User: The target is a bacterial SDR family NAD(P)-dependent oxidoreductase.

Target sequence: MALFSGITALITSGTSGIGRVTAVTFAREGGNVVISGRRQAEGEKVVAEILAAGREHGIKARFVQGDITNEASVQAAVQAAVNISGTLDFAFNNAGIELAGVSLAE

Starting nanobody, numbered sequentially along the chain: EVQLVESGGGLVQAGGSLRLSCAASGSISSFNLMGWYRQAPGKQRVVVASISGGGGTFYSNSVKGRFTISRDNAKNTVYLQMNSLKPEDTAVYYCWLFSDTAELYWGQGTQVTVSS

Modelled complex:
């Protein structure tokens, strides 16, 4: 069983730099990934990279365009994670990972 | 160059408690996640618990309510408080660290044996 199997994470600013590497590494270890960023084309390219890295584990990945400090962007990112696995388990940001713990069932 | 050292394993009777520690040292600026997995002889490794830099926690269903993971950021150390131990918890427990530079590190493991 892969280390992050069944876990879904949001990586903010995940289209470049350390965010992108974090997303790819998380997927390689079996995690589902939602990334955010400002440029749609870069986001879609990184999603393809994430899916390739996690192909062995059948992971899912989505890009959500926007600034995660914006409430609407946060809601869209949470909904994307819920659509993947029913929960958003971790959020990776500049200060580290935060537990989200959000479930579709309420 | 990060090194992880687990401690606190041992032999305990069913229903008992143990507290594992995992100290991280070396070139650590920060981390995204630290956690534990366990592996019993002849079995695949199983994720137990993890804790993020911001204090968020995750537990596998088999340990939820019995195990508590915590952290001390000043010491780069995580702890696993294991209560209500069962024979099926018998395994080598490994610490792991996922750094904020996206590098994954593993410890050498500490044996936990729960007798009936």
């Amino acid at each position: 069983m892969a280390l992050f199997s069944g876990i879904t994470a949001l990586i903010t600013s995940g289209t470049s730099g350390i965010g992108r590497v974090t997303a790819v590494t998380f997927a390689r270890e079996g995690g589902n990934v939602v990334i955010s960023g400002r440029r749609q084309a870069e986001g879609e390219k990184v999603v393809a990279e994430i899916l390739a890295a996690g192909r062995e584990h059948g992971i899912k990945a989505r890009f959500v365009q926007g600034d995660i400090t914006n409430e609407a962007s946060v809601q869209a990112a949470v909904q994307a994670a819920v659509n993947i696995s029913g929960t958003l388990d971790f959020a990776f940001n500049n200060a580290g990972i935060e537990l989200a713990g959000v479930s579709l069932a309420e | 160059e990060v090194q992880l050292v687990e401690s606190g394993g041992g032999l305990v009777q069913a229903g008992g408690s143990l507290r594992l520690s995992c100290a991280a040292s070396g070139s650590i600026s920060s981390f995204n996640l630290m956690g534990w997995y366990r592996q019993a002889p002849g079995k695949q490794r199983v994720v137990v618990a993890s804790i993020s830099g911001g204090g968020g926690t995750f537990y596998s269903n088999s340990v939820k309510g019995r195990f508590t993971i915590s952290r001390d950021n000043a010491k780069n150390t995580v702890y696993l408080q294991m209560n209500s131990l069962k024979p099926e918890d018998t395994a080598v427990y490994y610490c792991w660290l996922f750094s904020d530079t996206a590098e994954l590190y593993w410890g050498q493991g500490t044996q936990v044996t729960v007798s009936s």

Nothing here is measured: every structure and every effect on binding is a model's prediction.

Would Gly53→Ser with Ala102→Met in the nanobody be a predicted gain or loss for binding?

Advisor: A loss, so the starting design remains the incumbent. Gly53 in CDR2 has no steady contact, while Ala102 in CDR3 rests against the target's helical Val21 and Thr22. The candidate has no reliable pose. A long methionine may crowd that helix, though the two mutations aren't separated here.

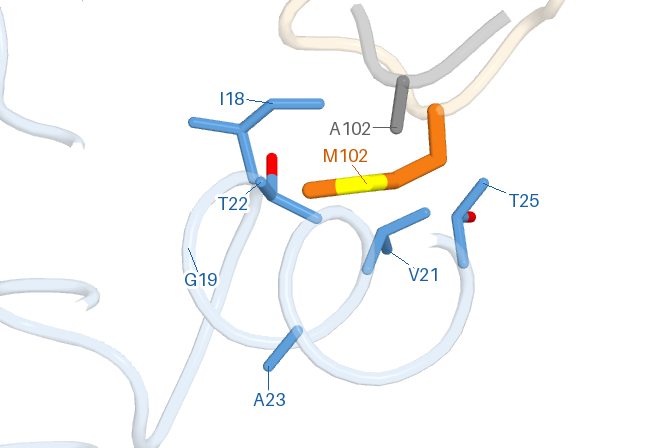
Ala102→Met laid onto the earlier pose near target Val21 and Thr22, with the old side chain gray, the new one orange and target residues blue. Here and below, any dashes link polar atoms that lie close in one sampled model; only those that persist from model to model count as bonds in the text.

User: Hypothetically, would Ser52→Thr, Asp100→Arg and Thr101→Gln make predicted binding worse or better?

Advisor: Better, and all three carry forward. In CDR2, Ser52 only grazes the target, whereas threonine, with its extra methyl, packs against target Ile97 and Leu99. In CDR3, position 100 goes from brushing target Ile18 to hydrogen bonding with the backbone of target Ala95. Position 101 stays marginal. Either the packing or the bond could account for the gain.

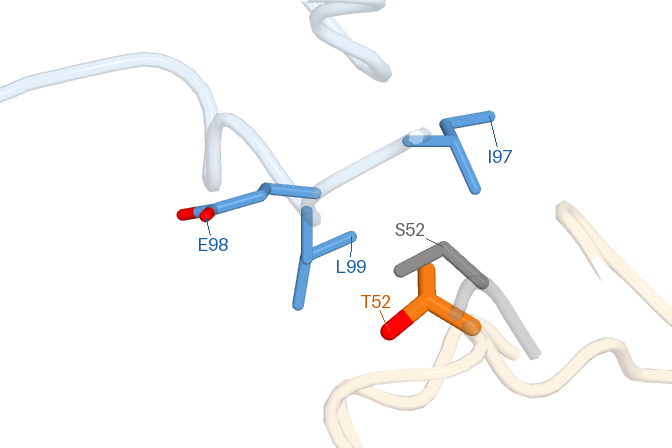
Ser52→Thr beside target Ile97, Glu98 and Leu99.

User: Where does a candidate with Asn32→Leu and Leu33→Gly land relative to the incumbent?

Advisor: Far below it in the predictions, so both are dropped. These CDR1 residues share a contact with target Ile97, and Leu33 also reaches target Phe4 and Phe90. The candidate cannot be placed with confidence. Glycine removes a hydrophobic side chain and loosens the backbone, while leucine replaces a polar amide; either might unsettle the loop.

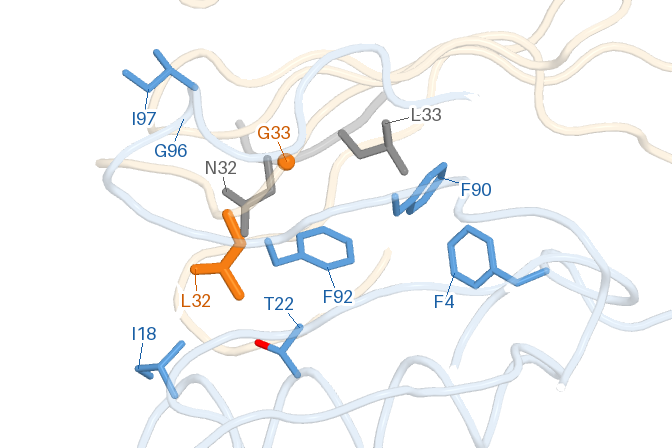
Asn32→Leu and Leu33→Gly near target Phe4, Phe90 and Ile97.

User: Would Leu33→Ala alone be a computed gain or loss?

Advisor: A gain, making this the new incumbent. Alanine gives up leucine's contacts with target Phe4, Phe90 and Ile97 and sits against Phe92, in a target strand. The binder's Arg100 also moves its hydrogen bond from the backbone of target Ala95 to that of Asn93. The smaller side chain seems to let the surfaces settle together differently.

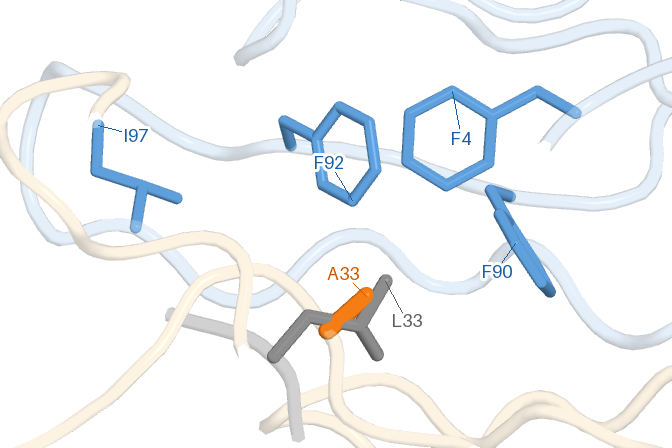
Leu33→Ala with target Phe4, Phe90, Phe92 and Ile97.

User: Would Trp96→Ile be expected to make this a worse binder or a better one?

Advisor: Much worse, and it is discarded. Trp96 in CDR3 lies against Leu3 and Phe4 in the target's N-terminal loop. With isoleucine, no dependable pose emerges. Hydrophobicity alone is apparently insufficient: a short, branched side chain cannot cover what the broad indole ring does.

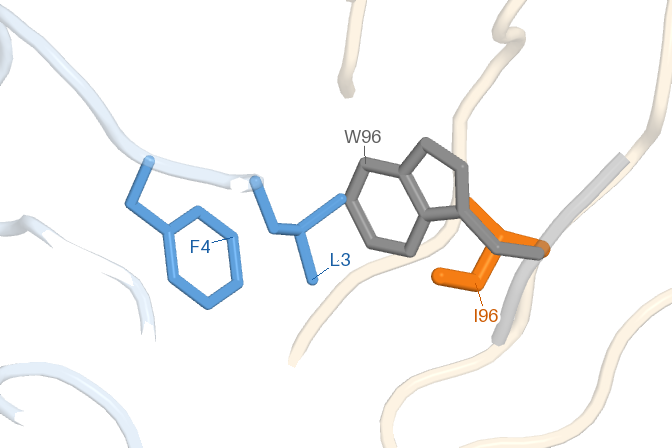
Trp96→Ile beside target Leu3 and Phe4.

User: Where do Gly54→His, Phe98→Val and Arg100→Asp put the design relative to the incumbent?

Advisor: Far below it in predicted binding, so none stays. Gly54 in CDR2 has no regular partner, but Phe98 in CDR3 nestles among target Phe4, Thr22, Thr25 and Phe92, and Arg100 bonds to the backbone of target Asn93. The candidate's placement is uncertain. Valine would underfill the ring's space, and aspartate is short and oppositely charged, but the blame can't be divided.

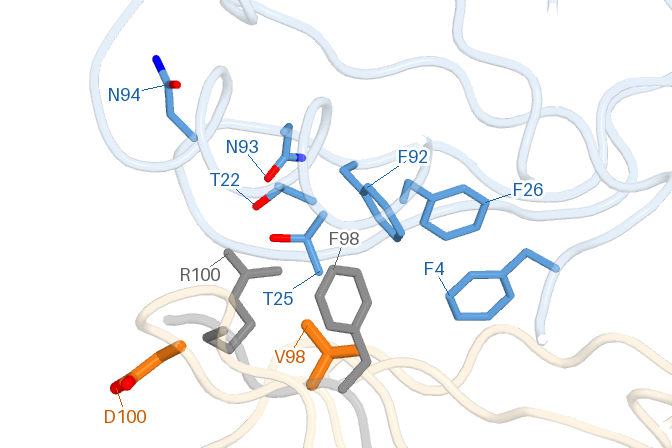
Phe98→Val and Arg100→Asp near target Phe4, Thr22, Thr25, Phe92 and Asn93.

User: Would Trp96→Tyr with Ala102→Phe be a gain or a loss for modelled binding?

Advisor: A large loss; the incumbent stands. Trp96 covers target Leu3 and Phe4, Ala102 meets target Val21 and Thr22, and replacing both leaves no trustworthy pose. Tyrosine is smaller and more polar than tryptophan, while phenylalanine brings a whole ring where a methyl sat. Either mismatch could be enough.

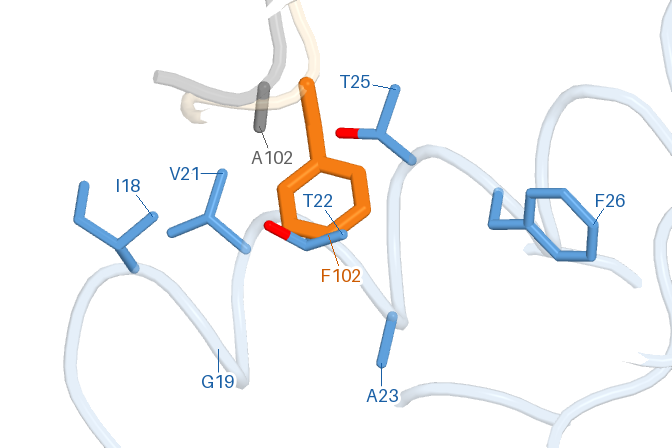
Ala102→Phe laid onto the earlier pose near target Ile18, Val21, Thr22 and Thr25.

User: Hypothetically, would Thr57→His and Phe58→His worsen or improve predicted binding?

Advisor: They improve it greatly, and both join the incumbent. The local CDR2 contacts hardly change: position 57 still skims target Phe90, and His58 lies on target Ile7 and Phe90 as phenylalanine did. Histidine keeps a flat ring against these strand residues while being more polar. The binder's framework Tyr37 and Trp106 also pick up target Met1, but the contacts don't fully explain so large a gain.

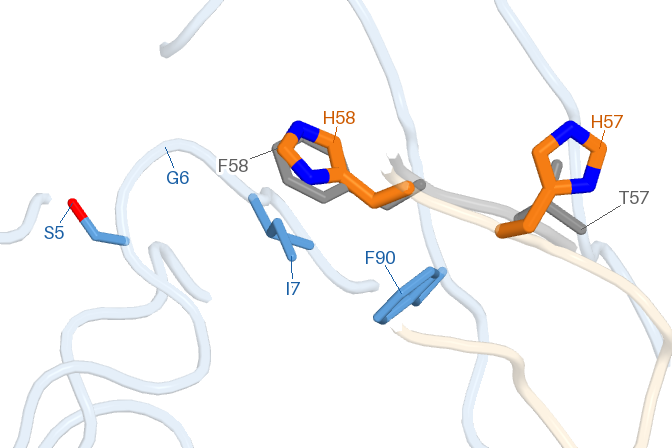
Thr57→His and Phe58→His near target Ile7 and Phe90.

User: Where does the candidate with Asn32→Phe, Thr52→Ile and Ala102→Val land?

Advisor: Far below the incumbent, by prediction, and it is set aside. Asn32 now rests on target Phe92, Thr52 on Phe90, and Ala102 on Val21 and Thr22. The model finds no convincing arrangement for the candidate. Each mutation adds hydrophobic bulk at an existing contact, so crowding is plausible, though at which site is unclear.

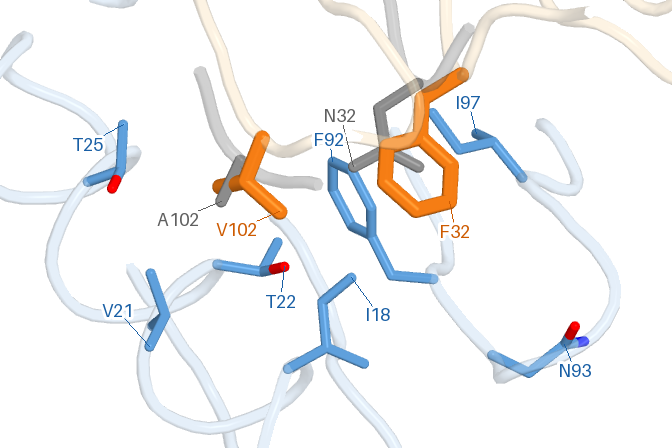
Ala102→Val and Asn32→Phe near target Val21, Thr22 and Phe92.

User: Would Gln101→Ile be a predicted gain or loss?

Advisor: Neither one, so glutamine stays. Both side chains merely brush Ile18 on the target helix, and the binder's Trp106 loses its contact with target Met1 at no evident cost. Position 101 appears too peripheral for a more hydrophobic residue to help.

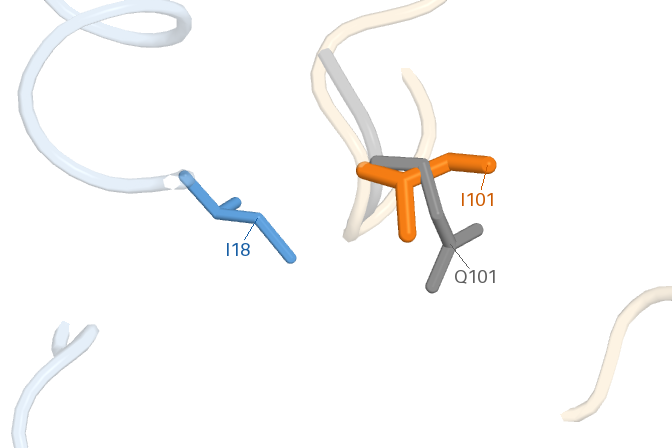
Gln101→Ile beside target Ile18.

User: Would Gly54→Phe with Phe98→Tyr be expected to bind worse or better?

Advisor: Much worse, and neither is kept. Phe54 makes a new contact with target Asn93. Tyr98 retains target Thr22, Thr25 and Phe92 and hydrogen bonds to the Thr22 backbone, but loses Phe4. The binder's Tyr37 and Trp106 also let go of target Met1. The hydroxyl may displace the ring, or Phe54 may shift the binder; either way, new contacts need not mean a better fit.

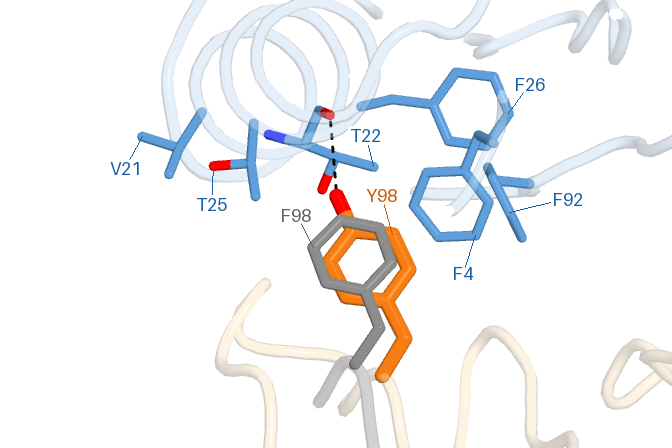
Phe98→Tyr among target Phe4, Thr22, Thr25 and Phe92.

User: Where do Asn32→Tyr, Gly53→Asn and Arg100→Gly leave the candidate?

Advisor: Far below the incumbent in the predictions, so they go no further. Tyr32 keeps target Phe92 and adds packing and a hydrogen bond with Thr22, while position 53 remains out of contact. Gly100 loses the bond to target Asn93 and only grazes Ile18. The binder's Leu104 gains target Leu3, but its Ala33 leaves target Phe92 and its Ala102 leaves Thr22. Tyrosine may wedge those small residues away, or losing arginine may loosen CDR3.

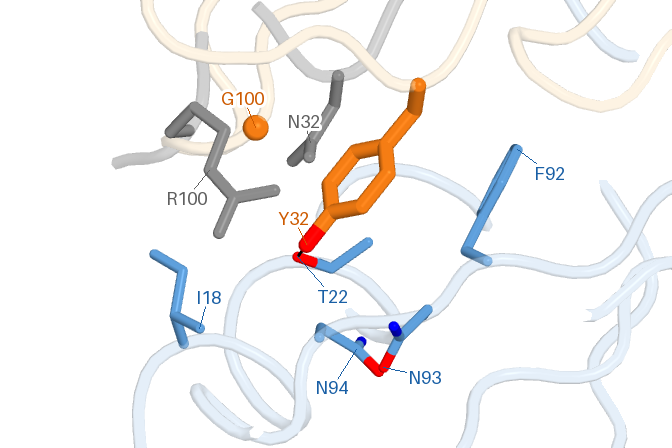
Asn32→Tyr and Arg100→Gly near target Ile18, Thr22, Phe92 and Asn93.

User: Would Gly54→Ala, Gly56→Asp and His57→Gln be a computed gain or loss?

Advisor: Neither, and the incumbent is unchanged. Gly56 only skims target Phe90, whereas aspartate packs against the target's Phe90 and Leu104 and hydrogen bonds to its Ala91 backbone. Position 54 stays out of contact and 57 stays marginal. The cost of stripping water from a charged group might cancel the new bond, or the other mutations might offset it.

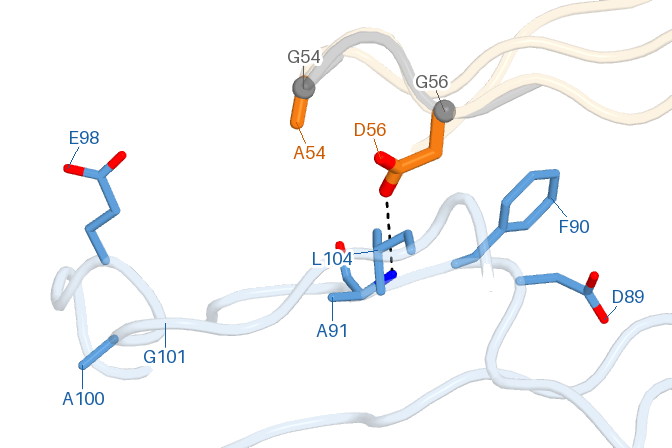
Gly56→Asp and Gly54→Ala near target Phe90, Ala91 and Leu104.

User: Hypothetically, would Ala102→Tyr alone make predicted binding worse or better?

Advisor: Much worse, so alanine stays. Its methyl fits against target Val21 and Thr22, and tyrosine leaves the complex without a credible pose. This mutation isolates the position and suggests there is little room against the helix, in keeping with the losses for candidates carrying methionine, phenylalanine or valine there.

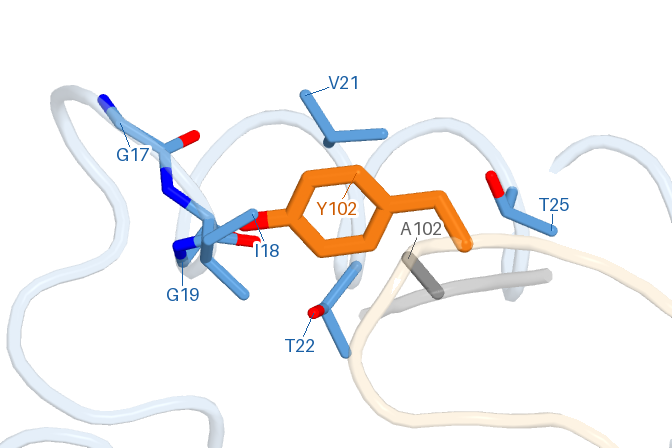
Ala102→Tyr laid onto the earlier pose near target Ile18, Val21, Thr22 and Thr25.

User: Where does Gly54→Arg with Phe98→Ser land relative to the incumbent?

Advisor: Far below it, as modelled, and both are dropped. Gly54 has no lasting contact to lose, but Phe98 bridges target Phe4, Thr22, Thr25 and Phe92. The candidate has no well-defined pose. A small, polar serine would probably leave that space empty, although arginine at 54 could also interfere.

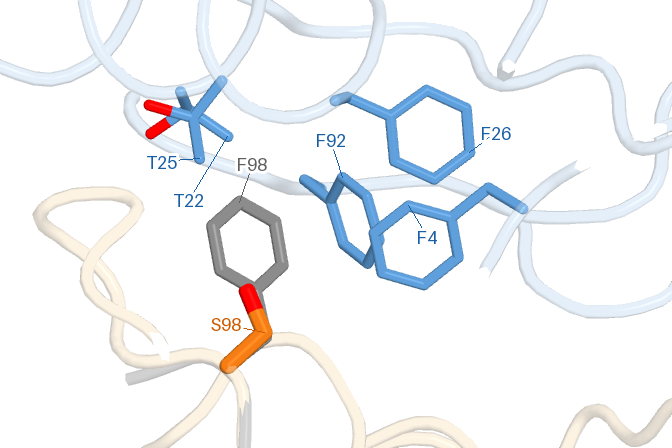
Phe98→Ser laid onto the earlier pose among target Phe4, Thr22, Thr25 and Phe92.

User: Would Gly53→Ser with Leu104→Ile be a gain or a loss for predicted binding?

Advisor: A gain, and both enter the incumbent. The binder's Leu104, in CDR3, touches target Glu29; isoleucine keeps that contact and adds Leu3 and Thr25. Branching nearer the backbone may suit the space between the target's helix and N-terminal loop. Ser53 has no steady contact, though it could influence the shape of CDR2. Its tolerance here points to Met102 as the likelier problem in the first candidate.

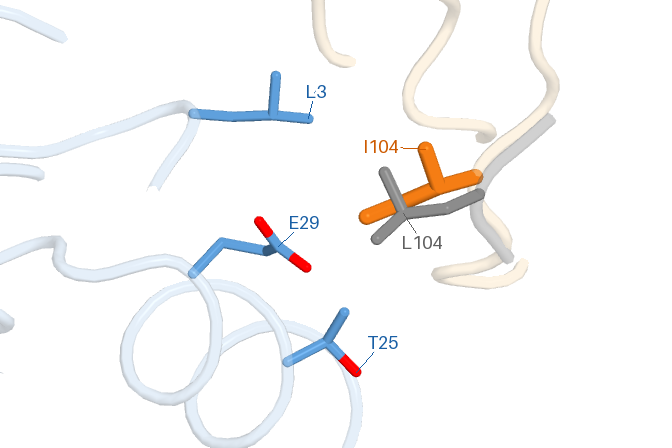
Leu104→Ile with target Leu3, Thr25 and Glu29.

User: Would His58→Phe with Arg100→Ile be expected to make binding worse or better?

Advisor: Worse, so the incumbent holds. Phe58 keeps target Ile7 but loses Phe90. Ile100, whose side chain cannot hydrogen bond, gives up the link to the backbone of target Asn93 and just brushes Ile18. Both positions become more hydrophobic and lose an interaction, so either may contribute.

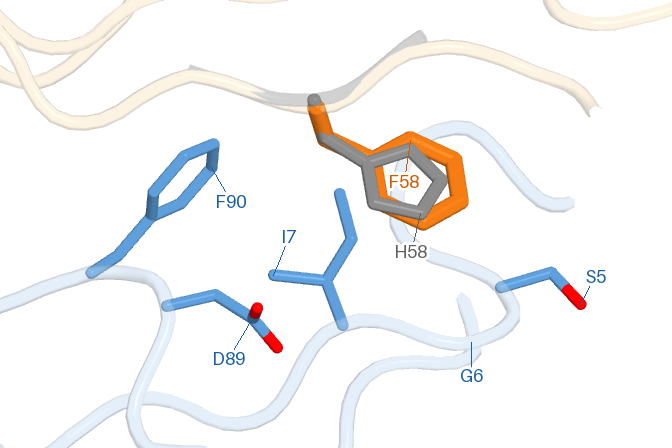
His58→Phe near target Ile7 and Phe90.

User: Where does a candidate with Gly56→His and Phe98→Thr land?

Advisor: Far below the incumbent in predicted binding, and it is not kept. Gly56 lightly touches target Asp89, Phe90 and Ala105, while Phe98 sits among target Phe4, Thr22, Thr25 and Phe92. The candidate can't be positioned reliably. Threonine probably fills too little of the ring's space, though histidine might also crowd the CDR2 edge.

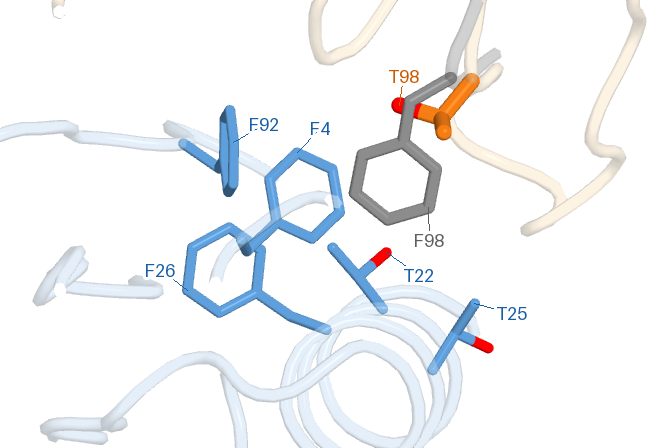
Phe98→Thr laid onto the earlier pose among target Phe4, Thr22, Thr25 and Phe92.

User: Which design comes out best overall, and what does this target want from a binder?

Advisor: The best is the incumbent carrying Leu33→Ala, Ser52→Thr, Gly53→Ser, Thr57→His, Phe58→His, Asp100→Arg, Thr101→Gln and Leu104→Ile. It is predicted to bind far better than the starting design, with a confidently modelled interface.

Final sequence: EVQLVESGGGLVQAGGSLRLSCAASGSISSFNAMGWYRQAPGKQRVVVASITSGGGHHYSNSVKGRFTISRDNAKNTVYLQMNSLKPEDTAVYYCWLFSRQAEIYWGQGTQVTVSS

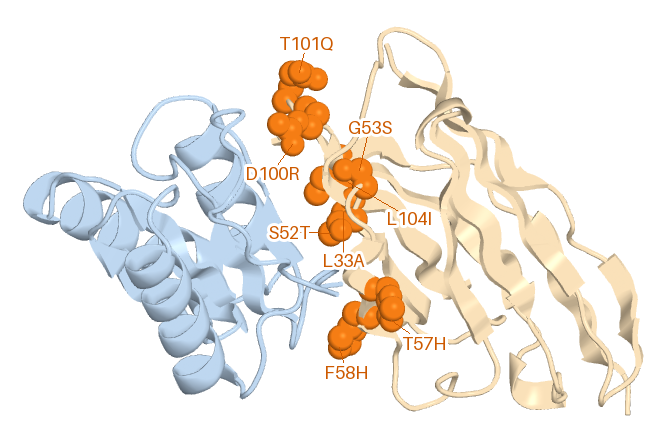
The whole final complex, with the target pale blue, the binder pale orange and side chains that differ from the start as orange spheres.

The predictions favor a CDR3 with large aromatics beside a very small residue. Trp96 covers target Leu3 and Phe4, Phe98 sits among target Phe4, Thr22, Thr25 and Phe92, and Ala102 fits against target Val21 and Thr22. Every candidate altering one of these does worse, though Phe98 is only ever changed alongside other positions.

Around that core, they favor a branched hydrophobic Ile104 against target Leu3, Thr25 and Glu29, and a long hydrogen-bond donor, Arg100, reaching the backbone of target Asn93. The target's strands suit modest side chains: Asn32 and Ala33 on Phe92, Ser50 and Thr52 on Phe90, and the polar ring of His58 on Ile7 and Phe90. Of these favored substitutions, only Ala33 is tested alone. The binder's framework Tyr37, Val47 and Trp106 add hydrophobic cover over target Met1 and Leu3, while its positions 57 and 101 appear more forgiving.

The predictions argue against shrinking Trp96, replacing Phe98, enlarging Ala102 and, less certainly, adding bulk at 32 or giving up Arg100. Matching each side chain to the available space seems to matter more than adding hydrophobic surface or another hydrogen bond.